The target was the bacterial predicted N-acetyltransferase YhbS.

Target sequence: MREMRIRPARAADAGAITELVHASSAYQGGYASILDGYEVTGAQVEATVTFLAEDDAGDVVGCYSLVPGDAELDLLFVADAAQGTGLGARLVRHMLERARELGLTSVRVVSHPPAEGFYRRTGAVRVGTVPAKPPKVPYERPELRWNLVADRTGDVFV

Starting minibinder sequence: MSRLERRIEEIRRYAERARRYLRRYSGGVTDRERRELERLLRESERRYRAVRRGRDEEERFRLFEDYFRVSFYLWRAVREIFGTPP

Predicted structure:
Amino acid sequence: MREMRIRPARAADAGAITELVHASSAYQGGYASILDGYEVTGAQVEATVTFLAEDDAGDVVGCYSLVPGDAELDLLFVADAAQGTGLGARLVRHMLERARELGLTSVRVVSHPPAEGFYRRTGAVRVGTVPAKPPKVPYERPELRWNLVADRTGDVFV
Amino acid sequence: MSRLERRIEEIRRYAERARRYLRRYSGGVTDRERRELERLLRESERRYRAVRRGRDEEERFRLFEDYFRVSFYLWRAVREIFGTPP
Repeated sequence: MREMRIRPARAADAGAITELVHASSAYQGGYASILDGYEVTGAQVEATVTFLAEDDAGDVVGCYSLVPGDAELDLLFVADAAQGTGLGARLVRHMLERARELGLTSVRVVSHPPAEGFYRRTGAVRVGTVPAKPPKVPYERPELRWNLVADRTGDVFV
Repeated sequence: MSRLERRIEEIRRYAERARRYLRRYSGGVTDRERRELERLLRESERRYRAVRRGRDEEERFRLFEDYFRVSFYLWRAVREIFGTPP
């Protein structure tokens, strides 16, 4: 099994992250229009807390982008070939640790609807629903939140 | 093209994408959202022109910081109004 290493993204990685996003099968069919014209730019990488996962060959197989000012997970993708390896959950754990270091007390995500179960399994709790915005996003999306404030026992609540 | 010039043009392209979204997906945009987006696009244009008129690299870098800041707010507005995938 190839080892996957998580490292900070650099501006030069923006193209590879954009390719990762558009190669994903997660947004096929009725979800595809949310990705219309979507591009990760070097400026976006520089303005956010963005990390990527590389395999042993140096290929980008996952990424996330946390926007600290909004306390929001803006981007989380895992290459189709890396599905089922636990990389997504590992990226979430890595992201939450960065969020704690930055002093955030929670992190919000507006979930791709099929991904809600994944976020729940990583400890996020559904807090609402983001309405459809047709024509680009003609479906509702779950809104979830990780609570980072541990109780007195040190547990991070779901 | 210098590193600064590449960054300036990258931000310019993002503003053009935001205008394209407004043309193509306007049906989902409220009057308030449209006014905010149009305001940010005007501010982005002003900052772009200011950077282009900078006389030396130090001045252009300082002006670029303002352009970058406005462009970050534009990026946030586009995310909220048109949606992005997490």

All structures and effects on binding described here were computed, and none was measured in the laboratory.

## Mutant 1

Mutation of binder threonine 84 to isoleucine reduced predicted binding. In the binder's C-terminal tail, Thr84 had hydrogen-bonded to target Asp74 and, through its backbone, to target Arg141. Isoleucine lost both bonds and lay against target Tyr38 and Lys136, suggesting that a larger, nonpolar side chain shifted the tail unfavorably. The starting sequence remained the working design.

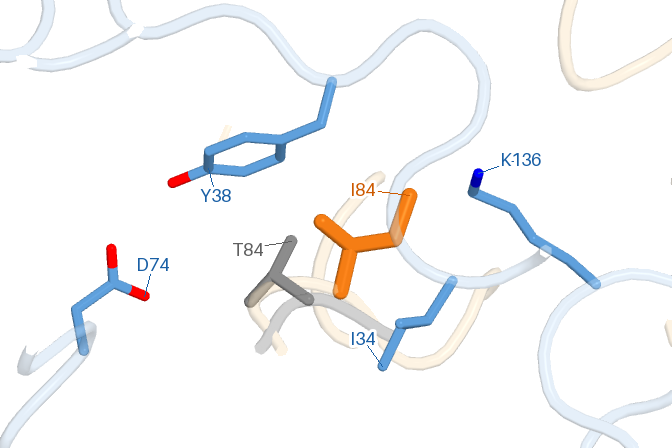
Binder threonine 84 (gray) to isoleucine (orange), with target Ile34, Tyr38, Asp74 and Lys136 in blue. Here and below, any dashes link polar atoms that lie close in one sampled model; the description keeps to bonds found in a majority of the models.

## Mutant 2

The binder mutations tyrosine 25 to leucine, glycine 28 to glutamate, phenylalanine 68 to histidine and proline 85 to valine were together predicted to be strongly deleterious. All four original residues had touched the target, with Pro85 nestled among target Tyr27, Leu35, Tyr38 and Phe77. The mutant could not be placed reliably, so no single cause was identifiable.

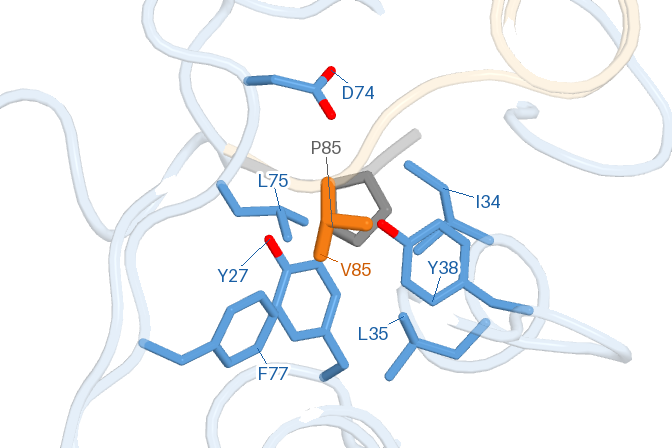
Binder proline 85 to valine, with target Tyr27, Leu35, Tyr38 and Phe77.

## Mutant 3

Predicted affinity rose on changing binder proline 86 to alanine. This terminal residue gave up packing against target Val109, Val110 and Ser111, but kept its backbone hydrogen bond to target Tyr27 and added one to Tyr119. Removing the proline ring probably freed the chain end to reach both partners. Elsewhere, binder Arg13 gained a salt bridge to target Glu39. The mutation was carried forward.

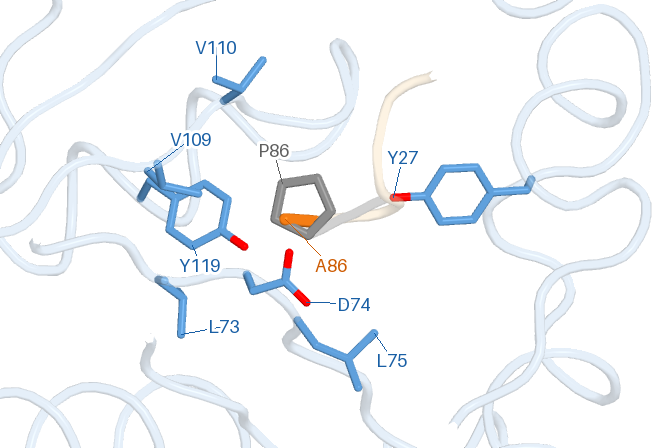
Binder proline 86 to alanine, with target Tyr27, Val109, Val110 and Tyr119.

## Mutant 4

Combining arginine 13 to histidine, tyrosine 21 to arginine, glycine 28 to glutamate and glycine 83 to glutamine made the binder much less likely to bind, by the model. Arg13 had paired with target Glu39, and Tyr21 had hydrogen-bonded to the backbone of target Asp36. No dependable complex emerged. Glu28 was shared with mutant 2, but was never tested alone.

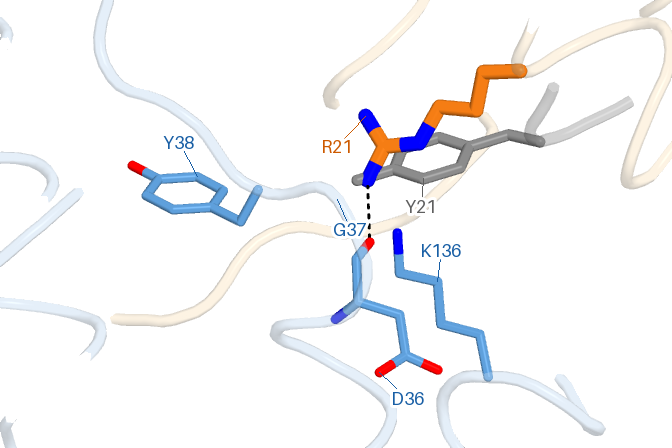
Binder tyrosine 21 to arginine, with target Asp36, Gly37, Tyr38 and Lys136.

## Mutant 5

On mutation of binder tyrosine 25 to arginine, predicted affinity fell sharply. From helix 1, the tyrosine had hydrogen-bonded to target Asp36 and packed against Asp36, Pro135 and Lys136. Arginine kept only the Asp36 packing and formed no salt bridge. A complementary charge apparently could not replace a ring that spanned two target loops.

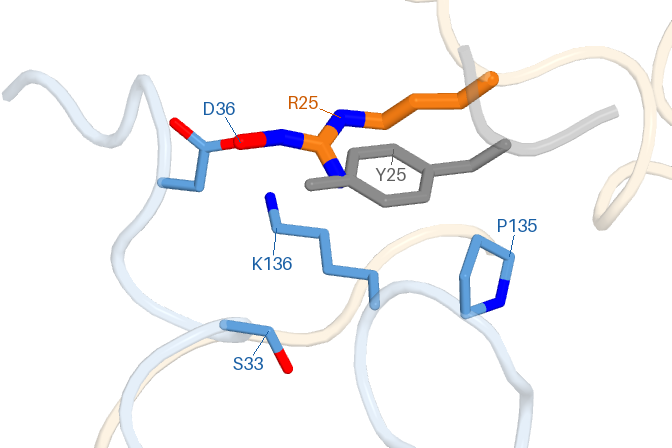
Binder tyrosine 25 to arginine, with target Asp36, Pro135 and Lys136.

## Mutant 6

Changing binder arginine 7 to methionine, arginine 52 to methionine, tryptophan 75 to phenylalanine and threonine 84 to serine improved predicted binding. Position 7 traded a salt bridge with target Glu46 for packing against Ala43 and Glu46, while binder Arg3 took over the charge pairing. The smaller Phe75 retained only its contact with target Gln44. Ser84 hydrogen-bonded to both the side chain and backbone of target Asp74, and position 52 had no stable target contact. Their contributions could not be separated, and all four entered the working design.

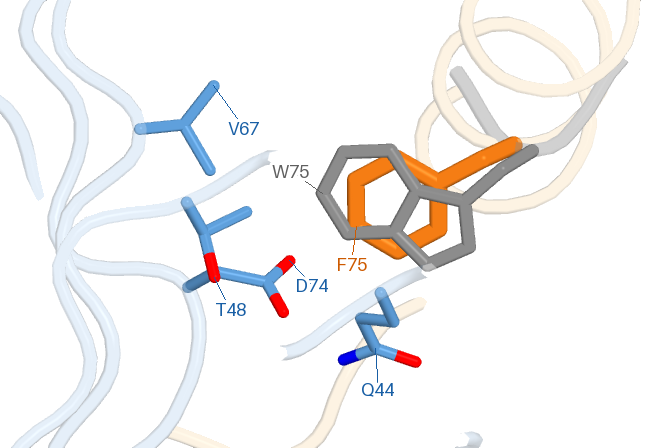
Binder tryptophan 75 to phenylalanine, with target Gln44, Thr48, Val67 and Asp74.

## Mutant 7

Binder glutamate 10 to arginine was expected to reduce affinity greatly. This helix 1 glutamate had hydrogen-bonded to the backbone of target Gly42 and Ala43, at the start of a helix, where exposed amides typically favor a negative charge. Arginine lost those bonds and paired with target Glu46, which lost its contacts with binder Arg3 and Met7. The new salt bridge thus seemed to cost more than it supplied.

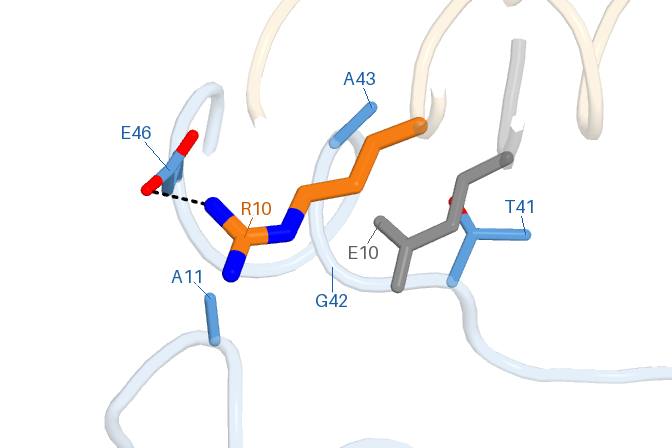
Binder glutamate 10 to arginine, with target Gly42, Ala43 and Glu46.

## Mutant 8

Predicted binding was reduced by the binder mutations isoleucine 11 to leucine, glutamate 33 to arginine, phenylalanine 72 to tyrosine and serine 84 to threonine. Leu11 gained packing against target Ala43, and Thr84 kept the bonds to target Asp74. However, the charge reversal in helix 2 removed a salt bridge to target Lys133, and Tyr72 lost contact with target Val67. Either loss may have contributed.

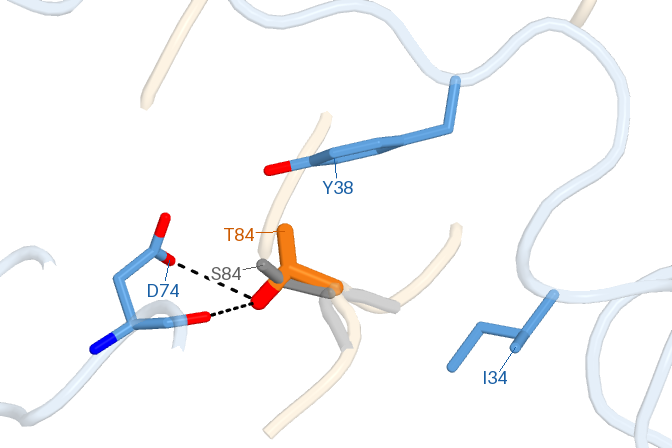
Binder serine 84 to threonine, with target Ile34, Tyr38 and Asp74.

## Mutant 9

Binder arginine 3 to tyrosine, phenylalanine 72 to tyrosine, isoleucine 81 to methionine and proline 85 to serine were jointly predicted to be highly deleterious. Pro85 had occupied a hydrophobic pocket of target Tyr27, Leu35, Tyr38, Leu75 and Phe77. Serine made backbone hydrogen bonds to target Asp74 and Leu76 but packed only against Phe77. An underfilled pocket was a plausible cause, although Tyr3 and Tyr72 also loosened their contacts.

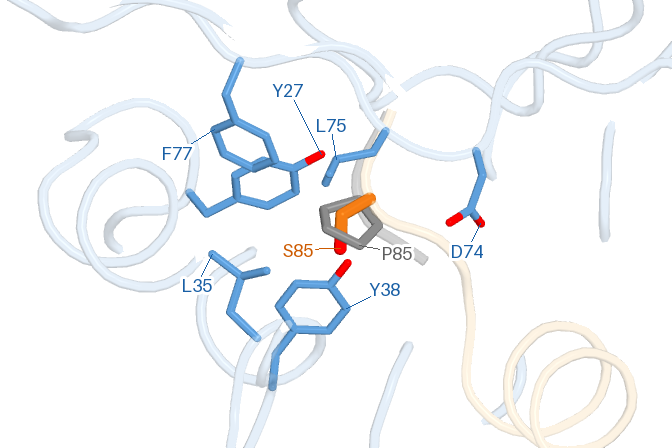
Binder proline 85 to serine, with target Tyr27, Leu35, Tyr38, Leu75 and Phe77.

## Mutant 10

Together, binder arginine 3 to tyrosine, arginine 20 to tyrosine, arginine 35 to alanine and arginine 79 to lysine were expected to enhance affinity. Position 20, previously without a stable partner, now packed against and hydrogen-bonded to target Asp36. Tyr3 replaced a salt bridge to target Glu46 with a hydrogen bond. In helix 3, Lys79 kept the salt bridges to target Asp70 and Glu72, lost that to Asp74 and packed against Val67. Ala35 stayed out of the interface. Tyr20 was a plausible but untested source of the gain, and all four mutations were retained.

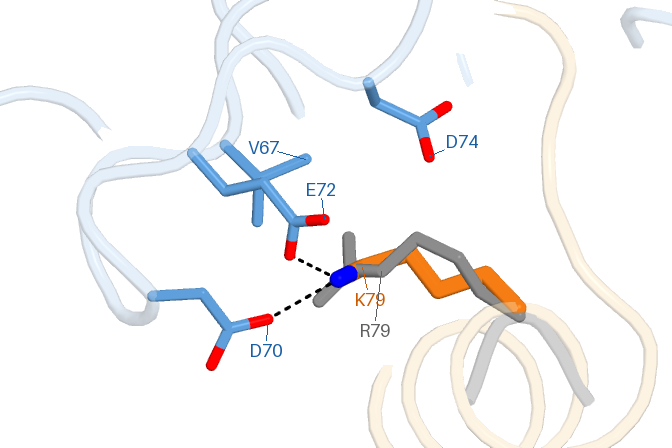
Binder arginine 79 to lysine, with target Val67, Asp70, Glu72 and Asp74.

## Mutant 11

With binder arginine 17 to alanine, tyrosine 20 to threonine, tyrosine 25 to glutamine and phenylalanine 82 to glutamate, predicted affinity fell steeply. No reliable binding mode was found. The original residues had covered target Asp36 through Glu39, Pro135 and Lys136, so removing three rings and an arginine probably left too little packing on these loops.

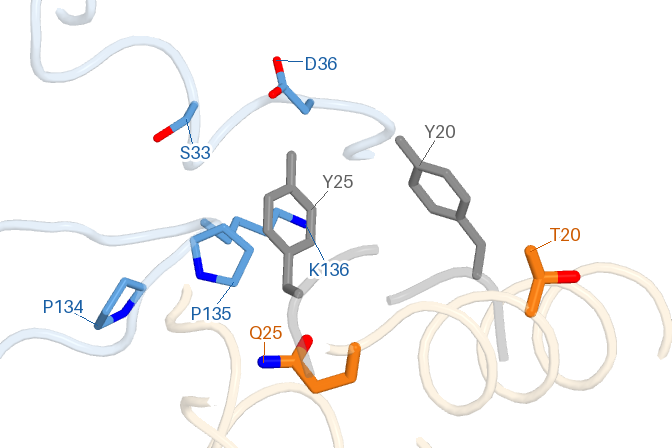
Binder tyrosine 25 to glutamine and tyrosine 20 to threonine, with target Asp36, Pro135 and Lys136.

## Mutant 12

A binder carrying glutamate 10 to leucine, glutamate 33 to asparagine, arginine 76 to glutamine and serine 84 to proline was far less likely to bind, by the model. Its position on the target was uncertain. The replaced residues had all made polar contacts: Glu10 with the target backbone, and the others with target Lys133, Asp70 and Asp74, respectively. Their combined removal may have been responsible.

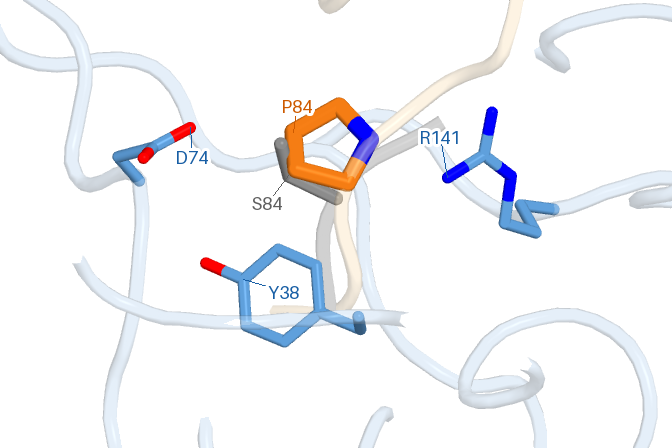
Binder serine 84 to proline, with target Tyr38, Asp74 and Arg141.

## Mutant 13

Binder arginine 17 to glutamine left predicted binding essentially unchanged. The helix 1 arginine had lain along target Gly37, Tyr38 and Glu39 and hydrogen-bonded to the backbone there, whereas glutamine only grazed them. New packing by binder Arg13 on target Glu39 and binder Tyr14 on target Thr41 may have compensated. The working design kept Arg17.

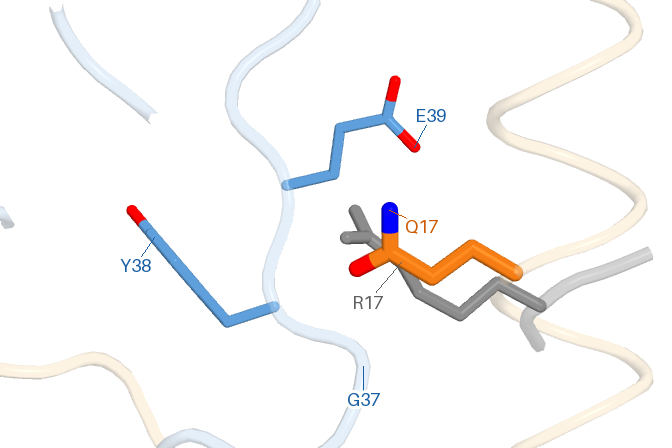
Binder arginine 17 to glutamine, with target Gly37, Tyr38 and Glu39.

## Mutant 14

The combination of binder tyrosine 3 to arginine, arginine 12 to methionine, glycine 27 to glutamate and serine 84 to glycine was predicted to be roughly neutral. Gly84 lost the hydrogen bond to target Asp74, but binder Arg76 gained salt bridges to target Glu72 and Asp74, and Arg3 again paired with target Glu46. Positions 12 and 27 made little or no contact. The serine's bond therefore appeared replaceable in this setting. These mutations were not adopted.

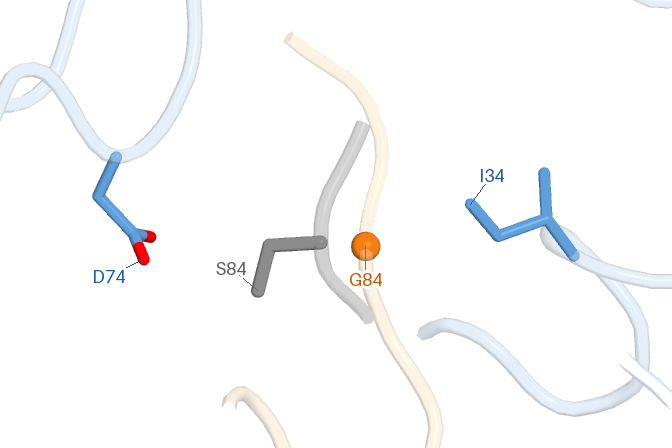
Binder serine 84 to glycine, with target Ile34 and Asp74.

## Mutant 15

Mutating binder tyrosine 25 to tryptophan, arginine 76 to serine, glycine 83 to aspartate and alanine 86 to threonine greatly reduced predicted binding. Trp25 preserved the ring packing but lost the hydrogen bond to target Asp36, and Ser76 lost the salt bridge to target Asp70. Asp83 gained a salt bridge to target Arg141, and Thr86 added contacts with target Asp74 and Val109. The losses, or strain in a bulkier tail, presumably outweighed these gains.

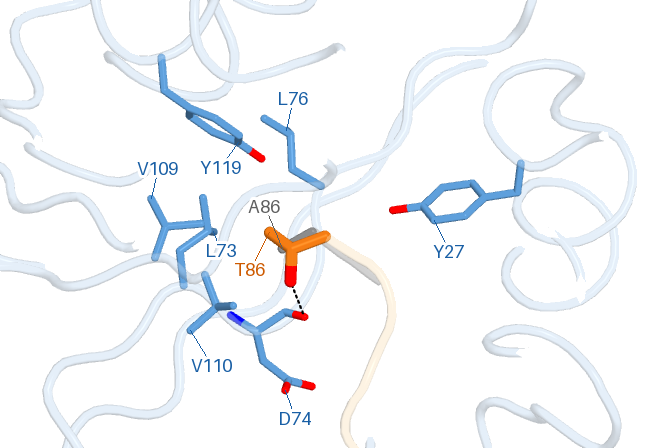
Binder alanine 86 to threonine, with target Tyr27, Asp74, Val109 and Tyr119.

## Mutant 16

Binder glutamate 10 to lysine, arginine 13 to tyrosine, arginine 24 to glutamate and phenylalanine 75 to tryptophan were expected to reduce affinity severely. Lys10 lost the backbone bonds to target Gly42 and Ala43, and Tyr13 exchanged a salt bridge with target Glu39 for packing. Trp75 added contact with target Asp74. The result echoed the charge reversal in mutant 7, although position 10 was not isolated here.

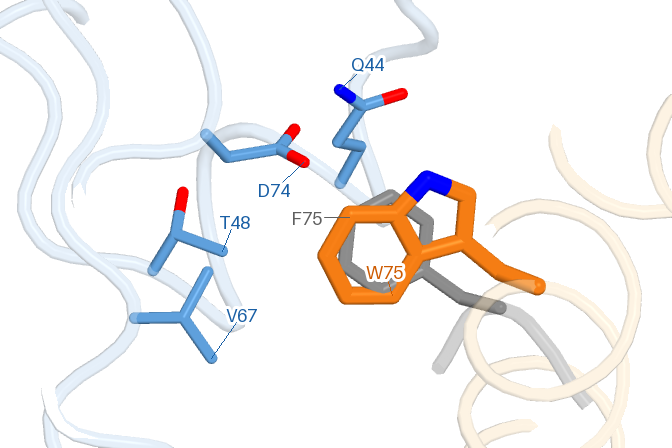
Binder phenylalanine 75 to tryptophan, with target Gln44, Thr48, Val67 and Asp74.

## Mutant 17

After mutation of binder phenylalanine 72 to methionine, arginine 76 to leucine, phenylalanine 82 to alanine and alanine 86 to proline, predicted affinity fell markedly. Met72 no longer reached target Val67, and Leu76 could not pair with target Asp70, while Ala82 kept its contacts with target Lys136. Pro86 gained packing and a backbone bond to target His112 but lost the bond to Tyr119, consistent with the preference for alanine in mutant 3.

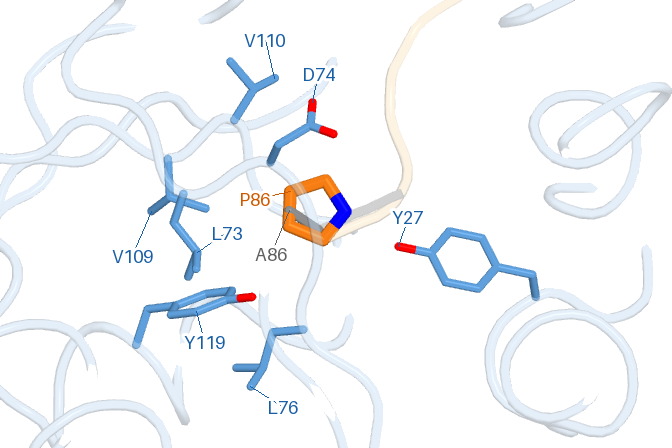
Binder alanine 86 to proline, with target Tyr27, Val109, Val110 and Tyr119.

## Final design

The best design was mutant 10, which also carried the mutations of mutants 3 and 6. Its predicted binding was greatly improved over the start, and its interface was modelled with confidence.

Final sequence: MSYLERMIEEIRRYAERARYYLRRYSGGVTDRERAELERLLRESERRYRAVMRGRDEEERFRLFEDYFRVSFYLFRAVKEIFGSPA

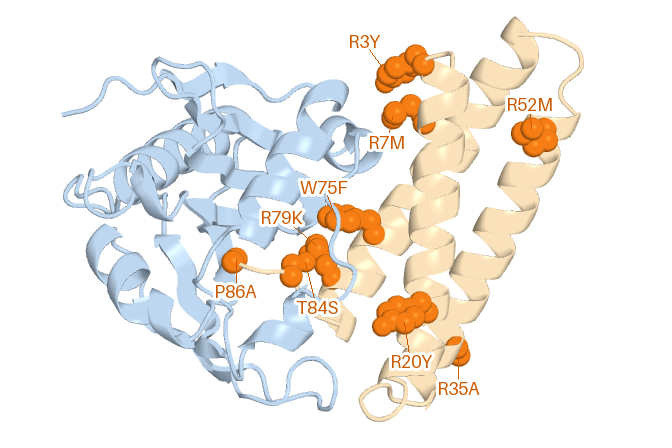
The final complex, with the target in pale blue, the binder in pale orange and side chains that differ from the start as orange spheres.

On binder helix 1, the predictions favored glutamate at position 10, facing the backbone of target Gly42 and Ala43, and tyrosine at 25, bridging target Asp36 and the Pro135 loop. Single mutations supported both. Tyr20 and Tyr21 also surrounded target Asp36, whereas Arg17 was replaceable by glutamine. On helix 3, grouped mutations suggested keeping phenylalanines at 68, 72 and 75 over target Ala43, Ala47 and Val67, and positive charges at 76 and 79 opposite target Asp70 and Glu72. In the tail, the model preferred a small residue at 84, proline at 85 in the hydrophobic pocket, and alanine at 86, whose backbone reached target Tyr27 and Tyr119. The predictions argued against a positive charge at 10, loss of the tyrosine at 25, a bulky nonpolar residue at 84 and a terminal proline.